Swaps in a minibinder against CutA

The target is the bacterial divalent-cation tolerance protein CutA.

Target sequence: MILIYTICRNKSEAEKIAAMLLKLRLIACANWWPMESIYRWKNKITTGQETVMILKTRENYYKRIESIIKKIHSDEVPCILKIKVNGVQSKYLEWLRKETRVV

Starting minibinder: SRFERRAEGARRAIEVLRRRDSEAAELLASMLKDAVKNGDAEELDDILGILYNWASINGDKEIYSMVMEIASQ

Structure prediction before any mutation:
């Protein structure tokens, strides 16, 4: 399994992305929370508030999920990261596979 | 070309989907428009994969058959 880390403008954007991905069984669940960001933008250090989201899914779904996120996300170049999971509690993995199975 | 045939097949499948799930169809139609504009075969494969997911979840034999026909080309 993998986690997908992405940063949304706000809670509403995170909910919109998560709802579509759940409907398509491309993720088993999504978790999001408010976050504070600091970054360089146009040669200035900028701060802001955003919503970080973790998606839990199968590795082979990454490209489909990336394509959907890019289409819904308000940023032209959104932060979307794939994180491989080396170990997972076996019953949790069974649940994840069941919730993302389309056959 | 192969790309153009597969893109036209995807367009037809999305039109069928529009009557069944307009939100998913609008998303996929927007993605297809960009894939065609850019000649992006990888994005087209992603669109076909999403159609496959939708058809399998919903037991939609028509869309499933359309996607499988495209995949056989």
């Amino acid at each position: 399994m993998i986690l997908i880390y992405t940063i949304c403008r706000n809670k509403s954007e995170a909910e919109k992305i998560a709802a579509m991905l759940l409907k398509l069984r491309l993720i088993a669940c999504a978790n999001w929370w408010p976050m504070e960001s600091i970054y360089r933008w146009k040669n200035k250090i900028t701060t802001g508030q955003e919503t970080v989201m973790i998606l839990k899914t199968r590795e082979n779904y990454y490209k489909r999920i990336e394509s959907i996120i890019k289409k819904i996300h308000s940023d032209e170049v959104p932060c979307i990261l794939k994180i491989k999971v080396n170990g997972v509690q076996s019953k949790y993995l069974e649940w994840l596979r069941k919730e993302t199975r389309v056959v | 070309s192969r790309f153009e045939r597969r893109a036209e097949g995807a367009r037809r499948a999305i039109e069928v989907l529009r009557r069944r799930d307009s939100e998913a169809a609008e998303l996929l139609a927007s993605m297809l428009k960009d894939a065609v504009k850019n000649g992006d075969a990888e994005e087209l494969d992603d669109i076909l994969g999403i159609l496959y997911n939708w058809a399998s979840i919903n037991g939609d034999k028509e869309i499933y058959s359309m996607v499988m026909e495209i995949a056989s080309q």

Nothing here is measured in a lab; every structure and every outcome is a computed prediction.

The first round is M31Y. Met31, on the binder's second helix, rests against the target's Ser67 and Lys71. When the swap is modeled, the complex is strongly destabilized relative to the starting design, which serves as the baseline. No reliable arrangement of the two chains emerges. A rigid aromatic ring may fit poorly where a flexible methionine lay along the target helix.

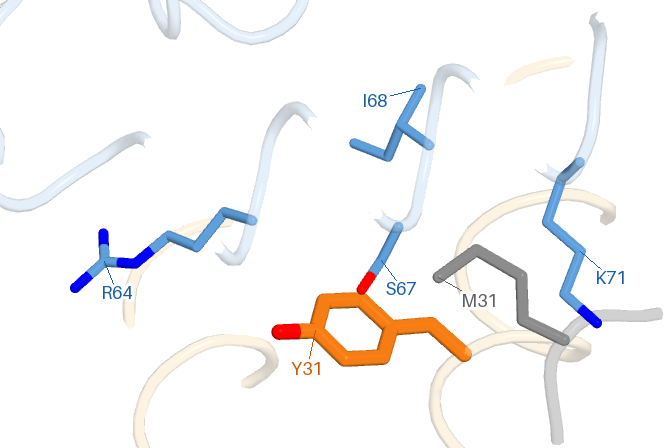
M31Y with the target's Arg64, Ser67, Ile68 and Lys71, showing the old side chain in gray, the new one in orange and target residues in blue. Dashes in these pictures mark polar contacts in a single prediction; some don't hold up in repeat predictions, and the text doesn't count them.

Round 2 makes another change to the same binder methionine, M31P. The predicted outcome for binding is a steep decline, again without a trustworthy complex. Proline is too short to replace the packing on the target's Ser67 and Lys71, and it lacks the backbone NH that a helix needs, so it may also distort the binder.

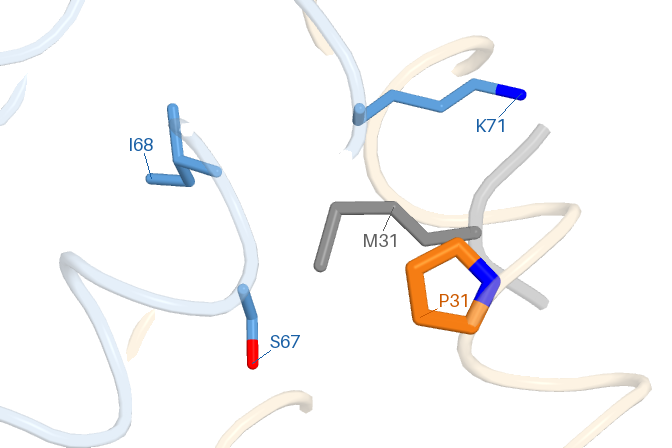
M31P beside the target's Ser67, Ile68 and Lys71.

Round 3 is E23R. The binder's Glu23, early in the second helix, lies against the target's Met20 and forms a salt bridge with its Lys23. With arginine installed, the design is predicted to be a far inferior binder. Its placement on the target becomes uncertain, plausibly because an attractive pair has turned into two neighboring positive charges.

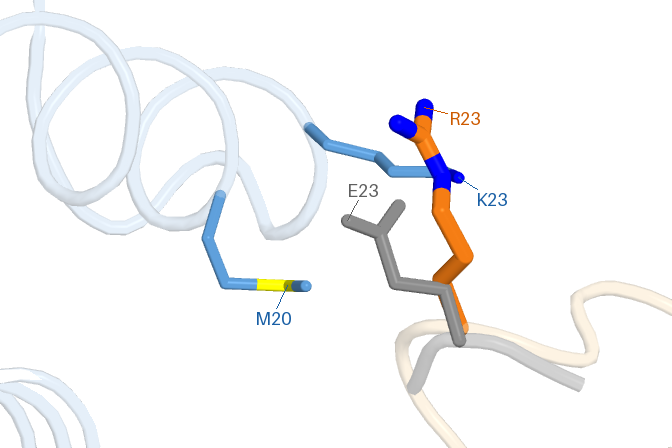
E23R with Met20 and Lys23 of the target.

Round 4 returns to the binder's Met31, over the target's Ser67 and Lys71, with M31Q. Binding is examined for this variant, and the computed result is a large loss relative to the baseline. The chains find no convincing fit. Glutamine is close to methionine in size and flexibility, which suggests that nonpolar character matters here as well as shape.

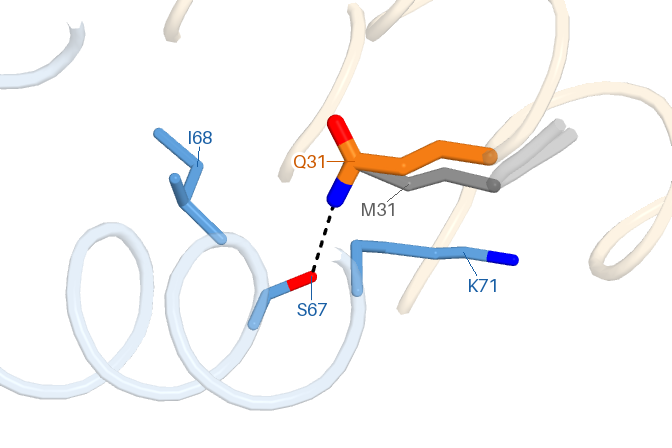
M31Q near the target's Ser67, Ile68 and Lys71.

Round 5 is L27E. Leu27, on the binder's second helix, sits among the target's Met20, Ile68 and Lys71. The swap is expected to lower affinity sharply, and it leaves no dependable docked structure. A carboxylate is costly to strip of water, and this largely greasy patch probably offers too little in return.

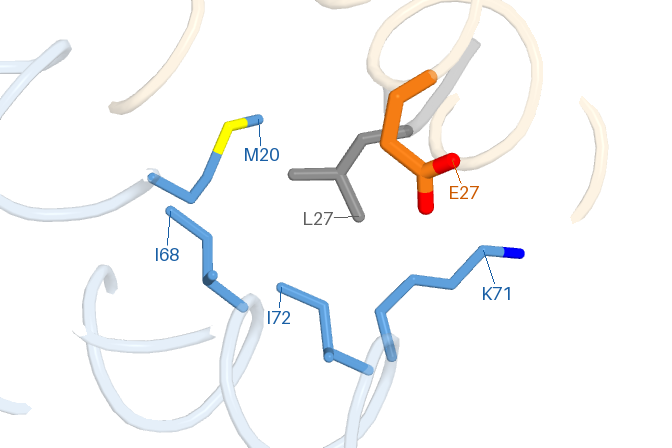
L27E among the target's Met20, Ile68, Lys71 and Ile72.

Round 6 moves to the binder's third helix with N53Y. Asn53 hydrogen bonds to the target's Arg64 and to the backbone of its Leu24, and touches its Val102. When tyrosine is modeled, the complex is badly destabilized, with no well-defined binding mode. The ring likely cannot reproduce the amide's hydrogen bonds and may crowd the site.

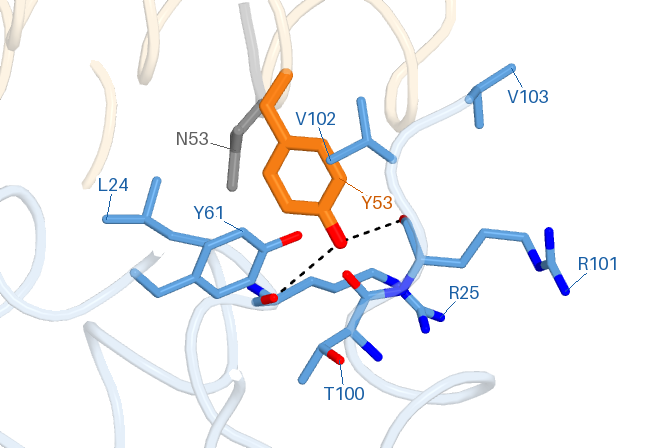
N53Y with nearby target residues, including Leu24, Arg25, Tyr61 and Val102.

In round 7, the same binder asparagine is changed by N53Q. The predicted outcome for binding is a large improvement, and this design becomes the baseline. Gln53 keeps the hydrogen bonds to the target's Arg64 and Leu24 backbone, adds one to the backbone of Arg25, and nestles against Leu24, Leu26 and Val102. The extra methylene seems to carry the amide farther toward the target loop while supplying more surface for packing.

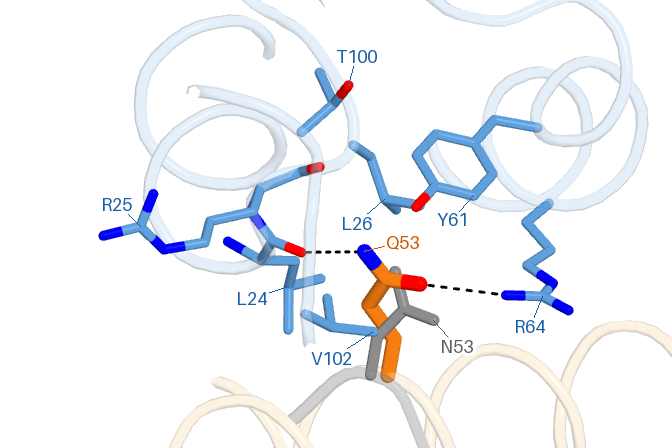
N53Q with the target's Leu24, Arg25, Leu26, Arg64 and Val102 among the residues drawn.

Round 8 is D34H. Asp34, on the binder's second helix, forms a salt bridge with the target's Lys71. With histidine installed, the design is predicted to be an inferior binder. His34 only grazes the lysine, and a mostly neutral ring is presumably a poor substitute for the negative charge.

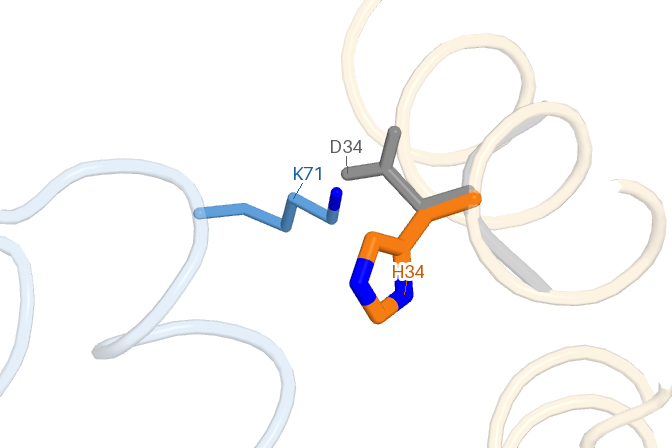
D34H next to the target's Lys71.

Round 9 is E42D, near the start of the binder's third helix, where Glu42 pairs with the target's Lys63. For this variant, computed binding is about level with the baseline, and the swap is not kept. The shorter Asp42 makes no lasting contact with the target, so this salt bridge appears to contribute little.

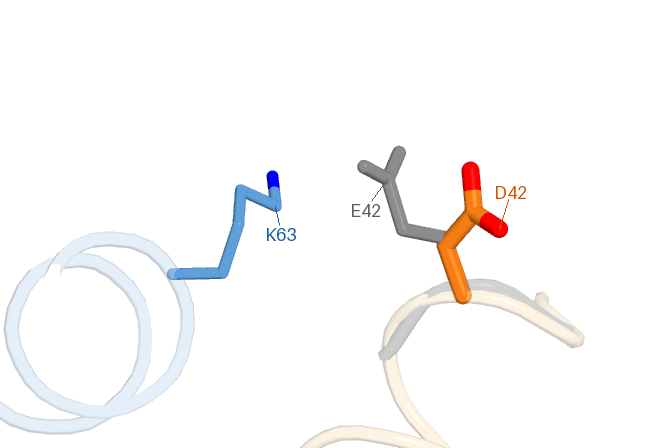
E42D next to the target's Lys63.

Round 10 is Q53M, replacing the binder glutamine that hydrogen bonds to the target's Arg64 and to the backbone of Leu24 and Arg25. The swap is expected to lower affinity greatly. Met53 still lies against the target's Arg25, Leu26, Tyr61 and Val102, but makes none of those bonds, and several contacts shift elsewhere. Together with the tyrosine result, this suggests that the site wants an amide of the proper reach and that filling the space is not enough.

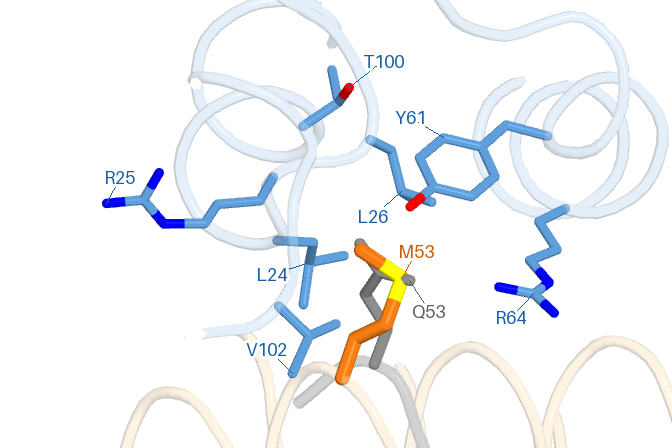
Q53M with surrounding target residues, including Leu24, Arg25, Leu26, Tyr61, Arg64 and Val102.

Round 11 is I50E. Ile50, in the middle of the binder's third helix, presses against the target's Arg64 and Ile68. When the swap is modeled, the complex is severely destabilized and takes no reliable shape. Even with an arginine close by, a charge probably cannot stand in for nonpolar packing on Ile68.

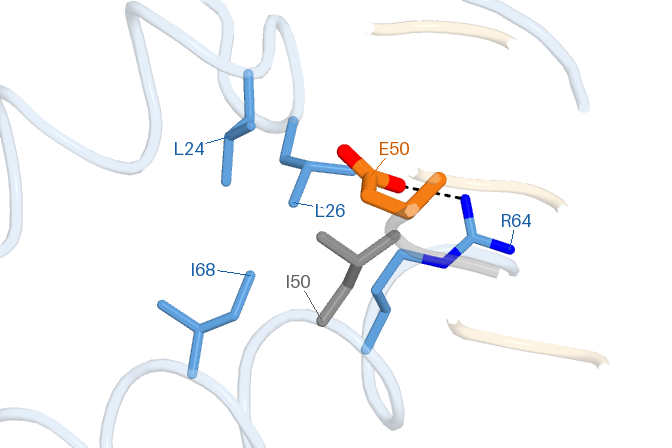
I50E among the target's Leu24, Leu26, Arg64 and Ile68.

Round 12 changes the neighboring binder residue with G49S. Gly49 makes only faint contact with the target's Arg64. The predicted outcome for binding is essentially no change, and the baseline stays. Ser49 leans on the arginine, so there seems to be room for a small side chain but little reward for it.

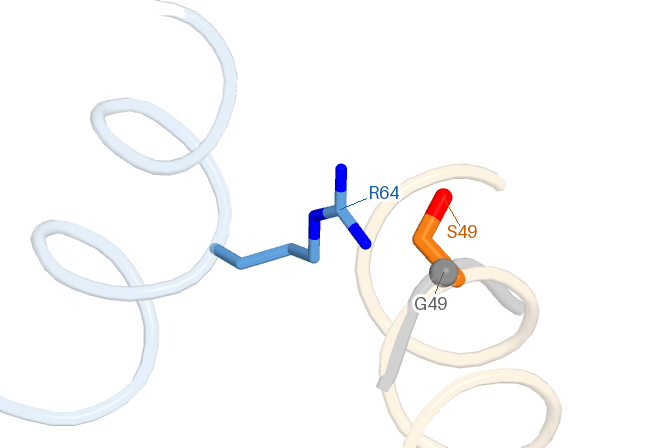
G49S beside the target's Arg64.

Round 13 is M31E, again at the binder methionine that covers the target's Ser67 and Lys71. With glutamate installed, the design is predicted to be a much inferior binder. Glu31 forms salt bridges with the target's Arg64 and Lys71, hydrogen bonds to Ser67 and touches Ile68. However, the binder sits differently: its Asp21 and Glu23 lose their salt bridges to the target's Lys23, and its Ser30 loses a hydrogen bond to Lys71. New polar contacts apparently do not make up for the methionine, whose flexible, nonpolar chain none of the tested replacements matches.

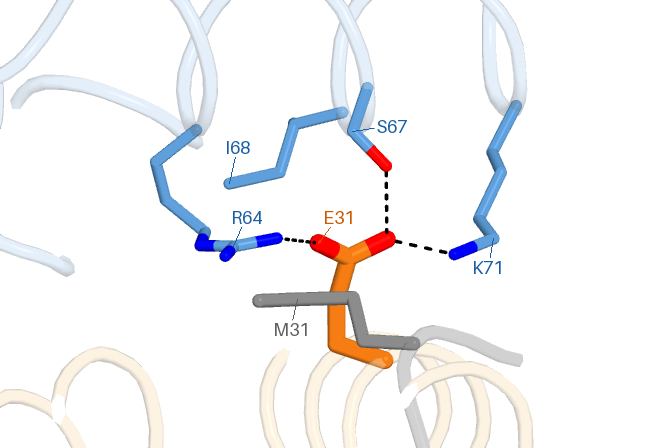
M31E with the target's Arg64, Ser67, Ile68 and Lys71, the old binder overlaid on the new pose.

Round 14 is S56K. Ser56, late in the binder's third helix, touches Val102 in the target's tail. Computed binding for the variant shows parity with the baseline, which is retained. Lys56 reaches the target's Val103 as well, and a few contacts rearrange elsewhere. Extra contact with the very end of a chain may simply be worth little.

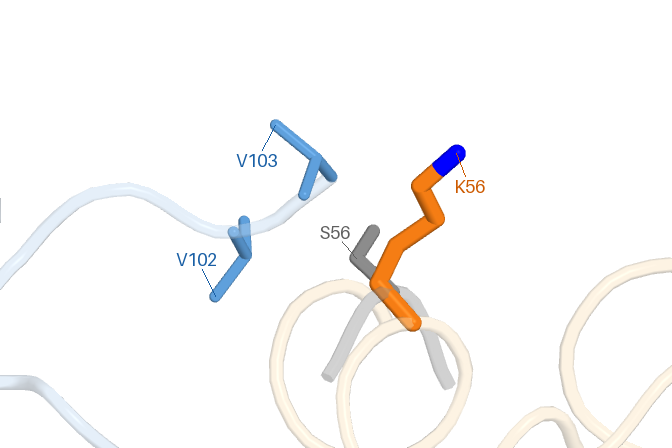
S56K with the target's Val102 and Val103.

Round 15 is D46T. Asp46, on the binder's third helix, lies against the target's Lys63 and hydrogen bonds to its Ser67. The swap is expected to raise affinity, and it joins N53Q in the baseline. Thr46 packs against the target's Lys63 and Arg64, while the binder's Glu43 takes over the hydrogen bond to Ser67. Threonine's methyl group may suit the aliphatic stems of these two basic residues better than a carboxylate does.

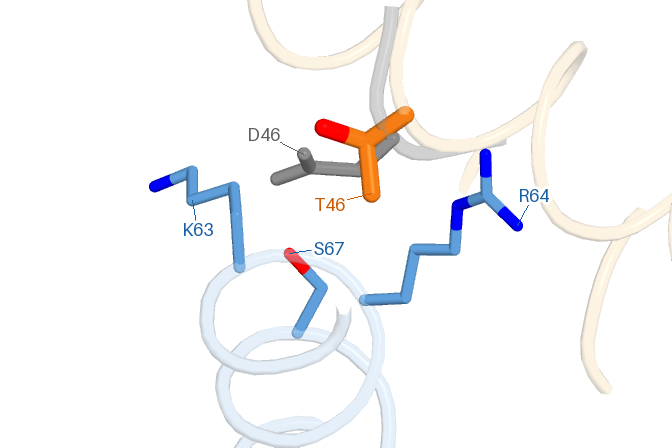
D46T with the target's Lys63, Arg64 and Ser67.

Round 16 is N58S, at a residue in the binder's third helix that has no consistent contact with the target. When the swap is modeled, the complex is essentially unaffected, and it is not carried forward. Ser58 stays clear of the target too, which likely explains the indifference.

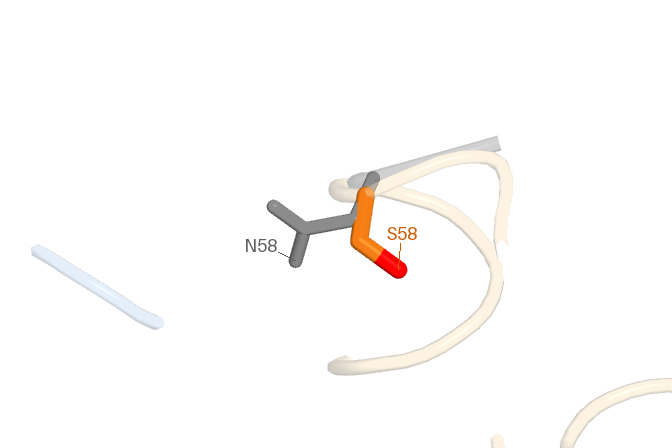
N58S, with no target residue near enough to draw.

Round 17 brings E26R to the binder's second helix, where Glu26 holds no stable contact with the target. The predicted outcome for binding is no real change, so the baseline stands. Arg26 finds no partner either, though a few contacts shift elsewhere. Unlike at binder position 23, the reversed charge faces no target lysine directly, which may be why it is tolerated.

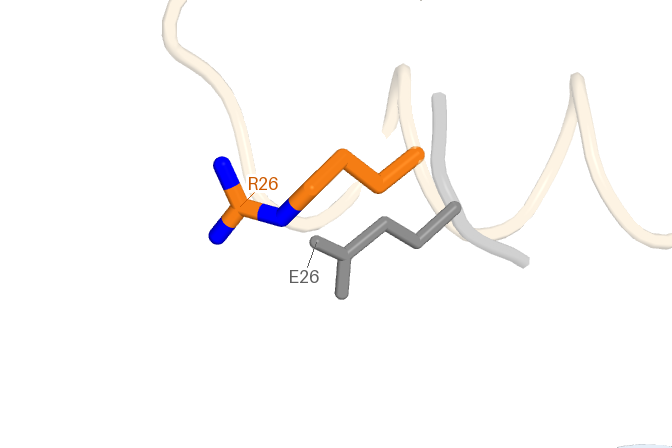
E26R, with no target residue within drawing range.

Round 18 is S56E, revisiting the binder serine that touches the target's Val102. With glutamate installed, the design is predicted to be a roughly equivalent binder and is not adopted. Glu56 contacts the target's Val102 and Val103, as lysine did, so charge seems unimportant here. The salt bridge from the binder's Asp21 to the target's Lys23 disappears in this round and in rounds 14 and 17 without evident cost.

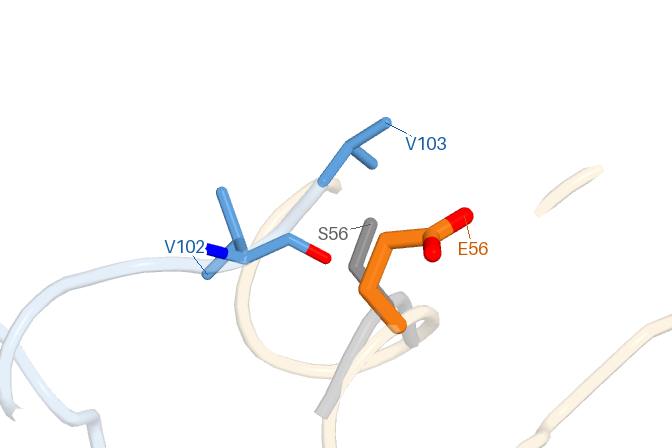
S56E with the target's Val102 and Val103.

Round 19 repeats L27E, now on the baseline carrying N53Q+D46T, where the binder's Leu27 still contacts the target's Met20, Ile68 and Lys71. The computed result for binding is a loss relative to the baseline, though a milder one than in round 5. Glu27 touches only Met20, and the binder's Asp21 and Glu23 both let go of the target's Lys23. The improved third helix may hold the complex together, but the patch still appears to prefer a nonpolar side chain.

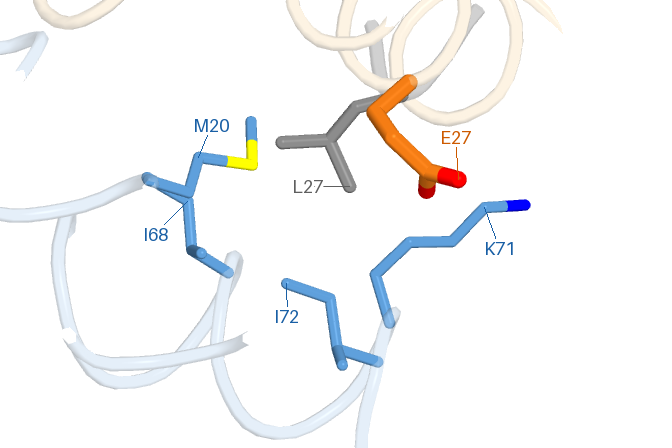
L27E on the N53Q+D46T design, with the target's Met20, Ile68, Lys71 and Ile72.

The best design overall carries N53Q+D46T. It is predicted to bind far better than the starting minibinder, with a confidently modeled interface.

Its sequence: SRFERRAEGARRAIEVLRRRDSEAAELLASMLKDAVKNGDAEELDTILGILYQWASINGDKEIYSMVMEIASQ

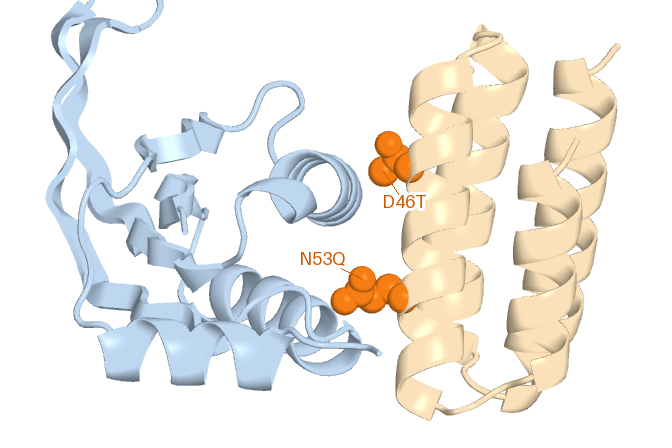
The whole complex, with the target in pale blue, the binder in pale orange and the side chains changed by N53Q+D46T as orange spheres.

Against CutA, the predictions favor a nonpolar center on the binder's second and third helices: Leu27 on the target's Met20 and Ile68, Met31 along its Ser67 and Lys71, and Ile50 on its Arg64 and Ile68. The binder's Trp54 and Ile57 also cover the target's Leu24, though neither is tested. At binder position 53, the preferred side chain is glutamine, whose amide reaches both the target's Arg64 and its backbone at Leu24 and Arg25. At binder position 46, threonine is favored over aspartate.

Around that center, the predictions favor keeping acids at binder positions 23 and 34, facing the target's Lys23 and Lys71. Binder positions 26, 42, 49, 56 and 58 accept the swaps tried with no clear gain. The changes they disfavor are glutamate at binder positions 27, 31 or 50, a ring or an amide in place of Met31, a positive charge at 23, and loss of the amide at 53. Although the target's face is rich in lysine and arginine, trading the binder's nonpolar packing for acids is predicted to weaken binding each time it is tried.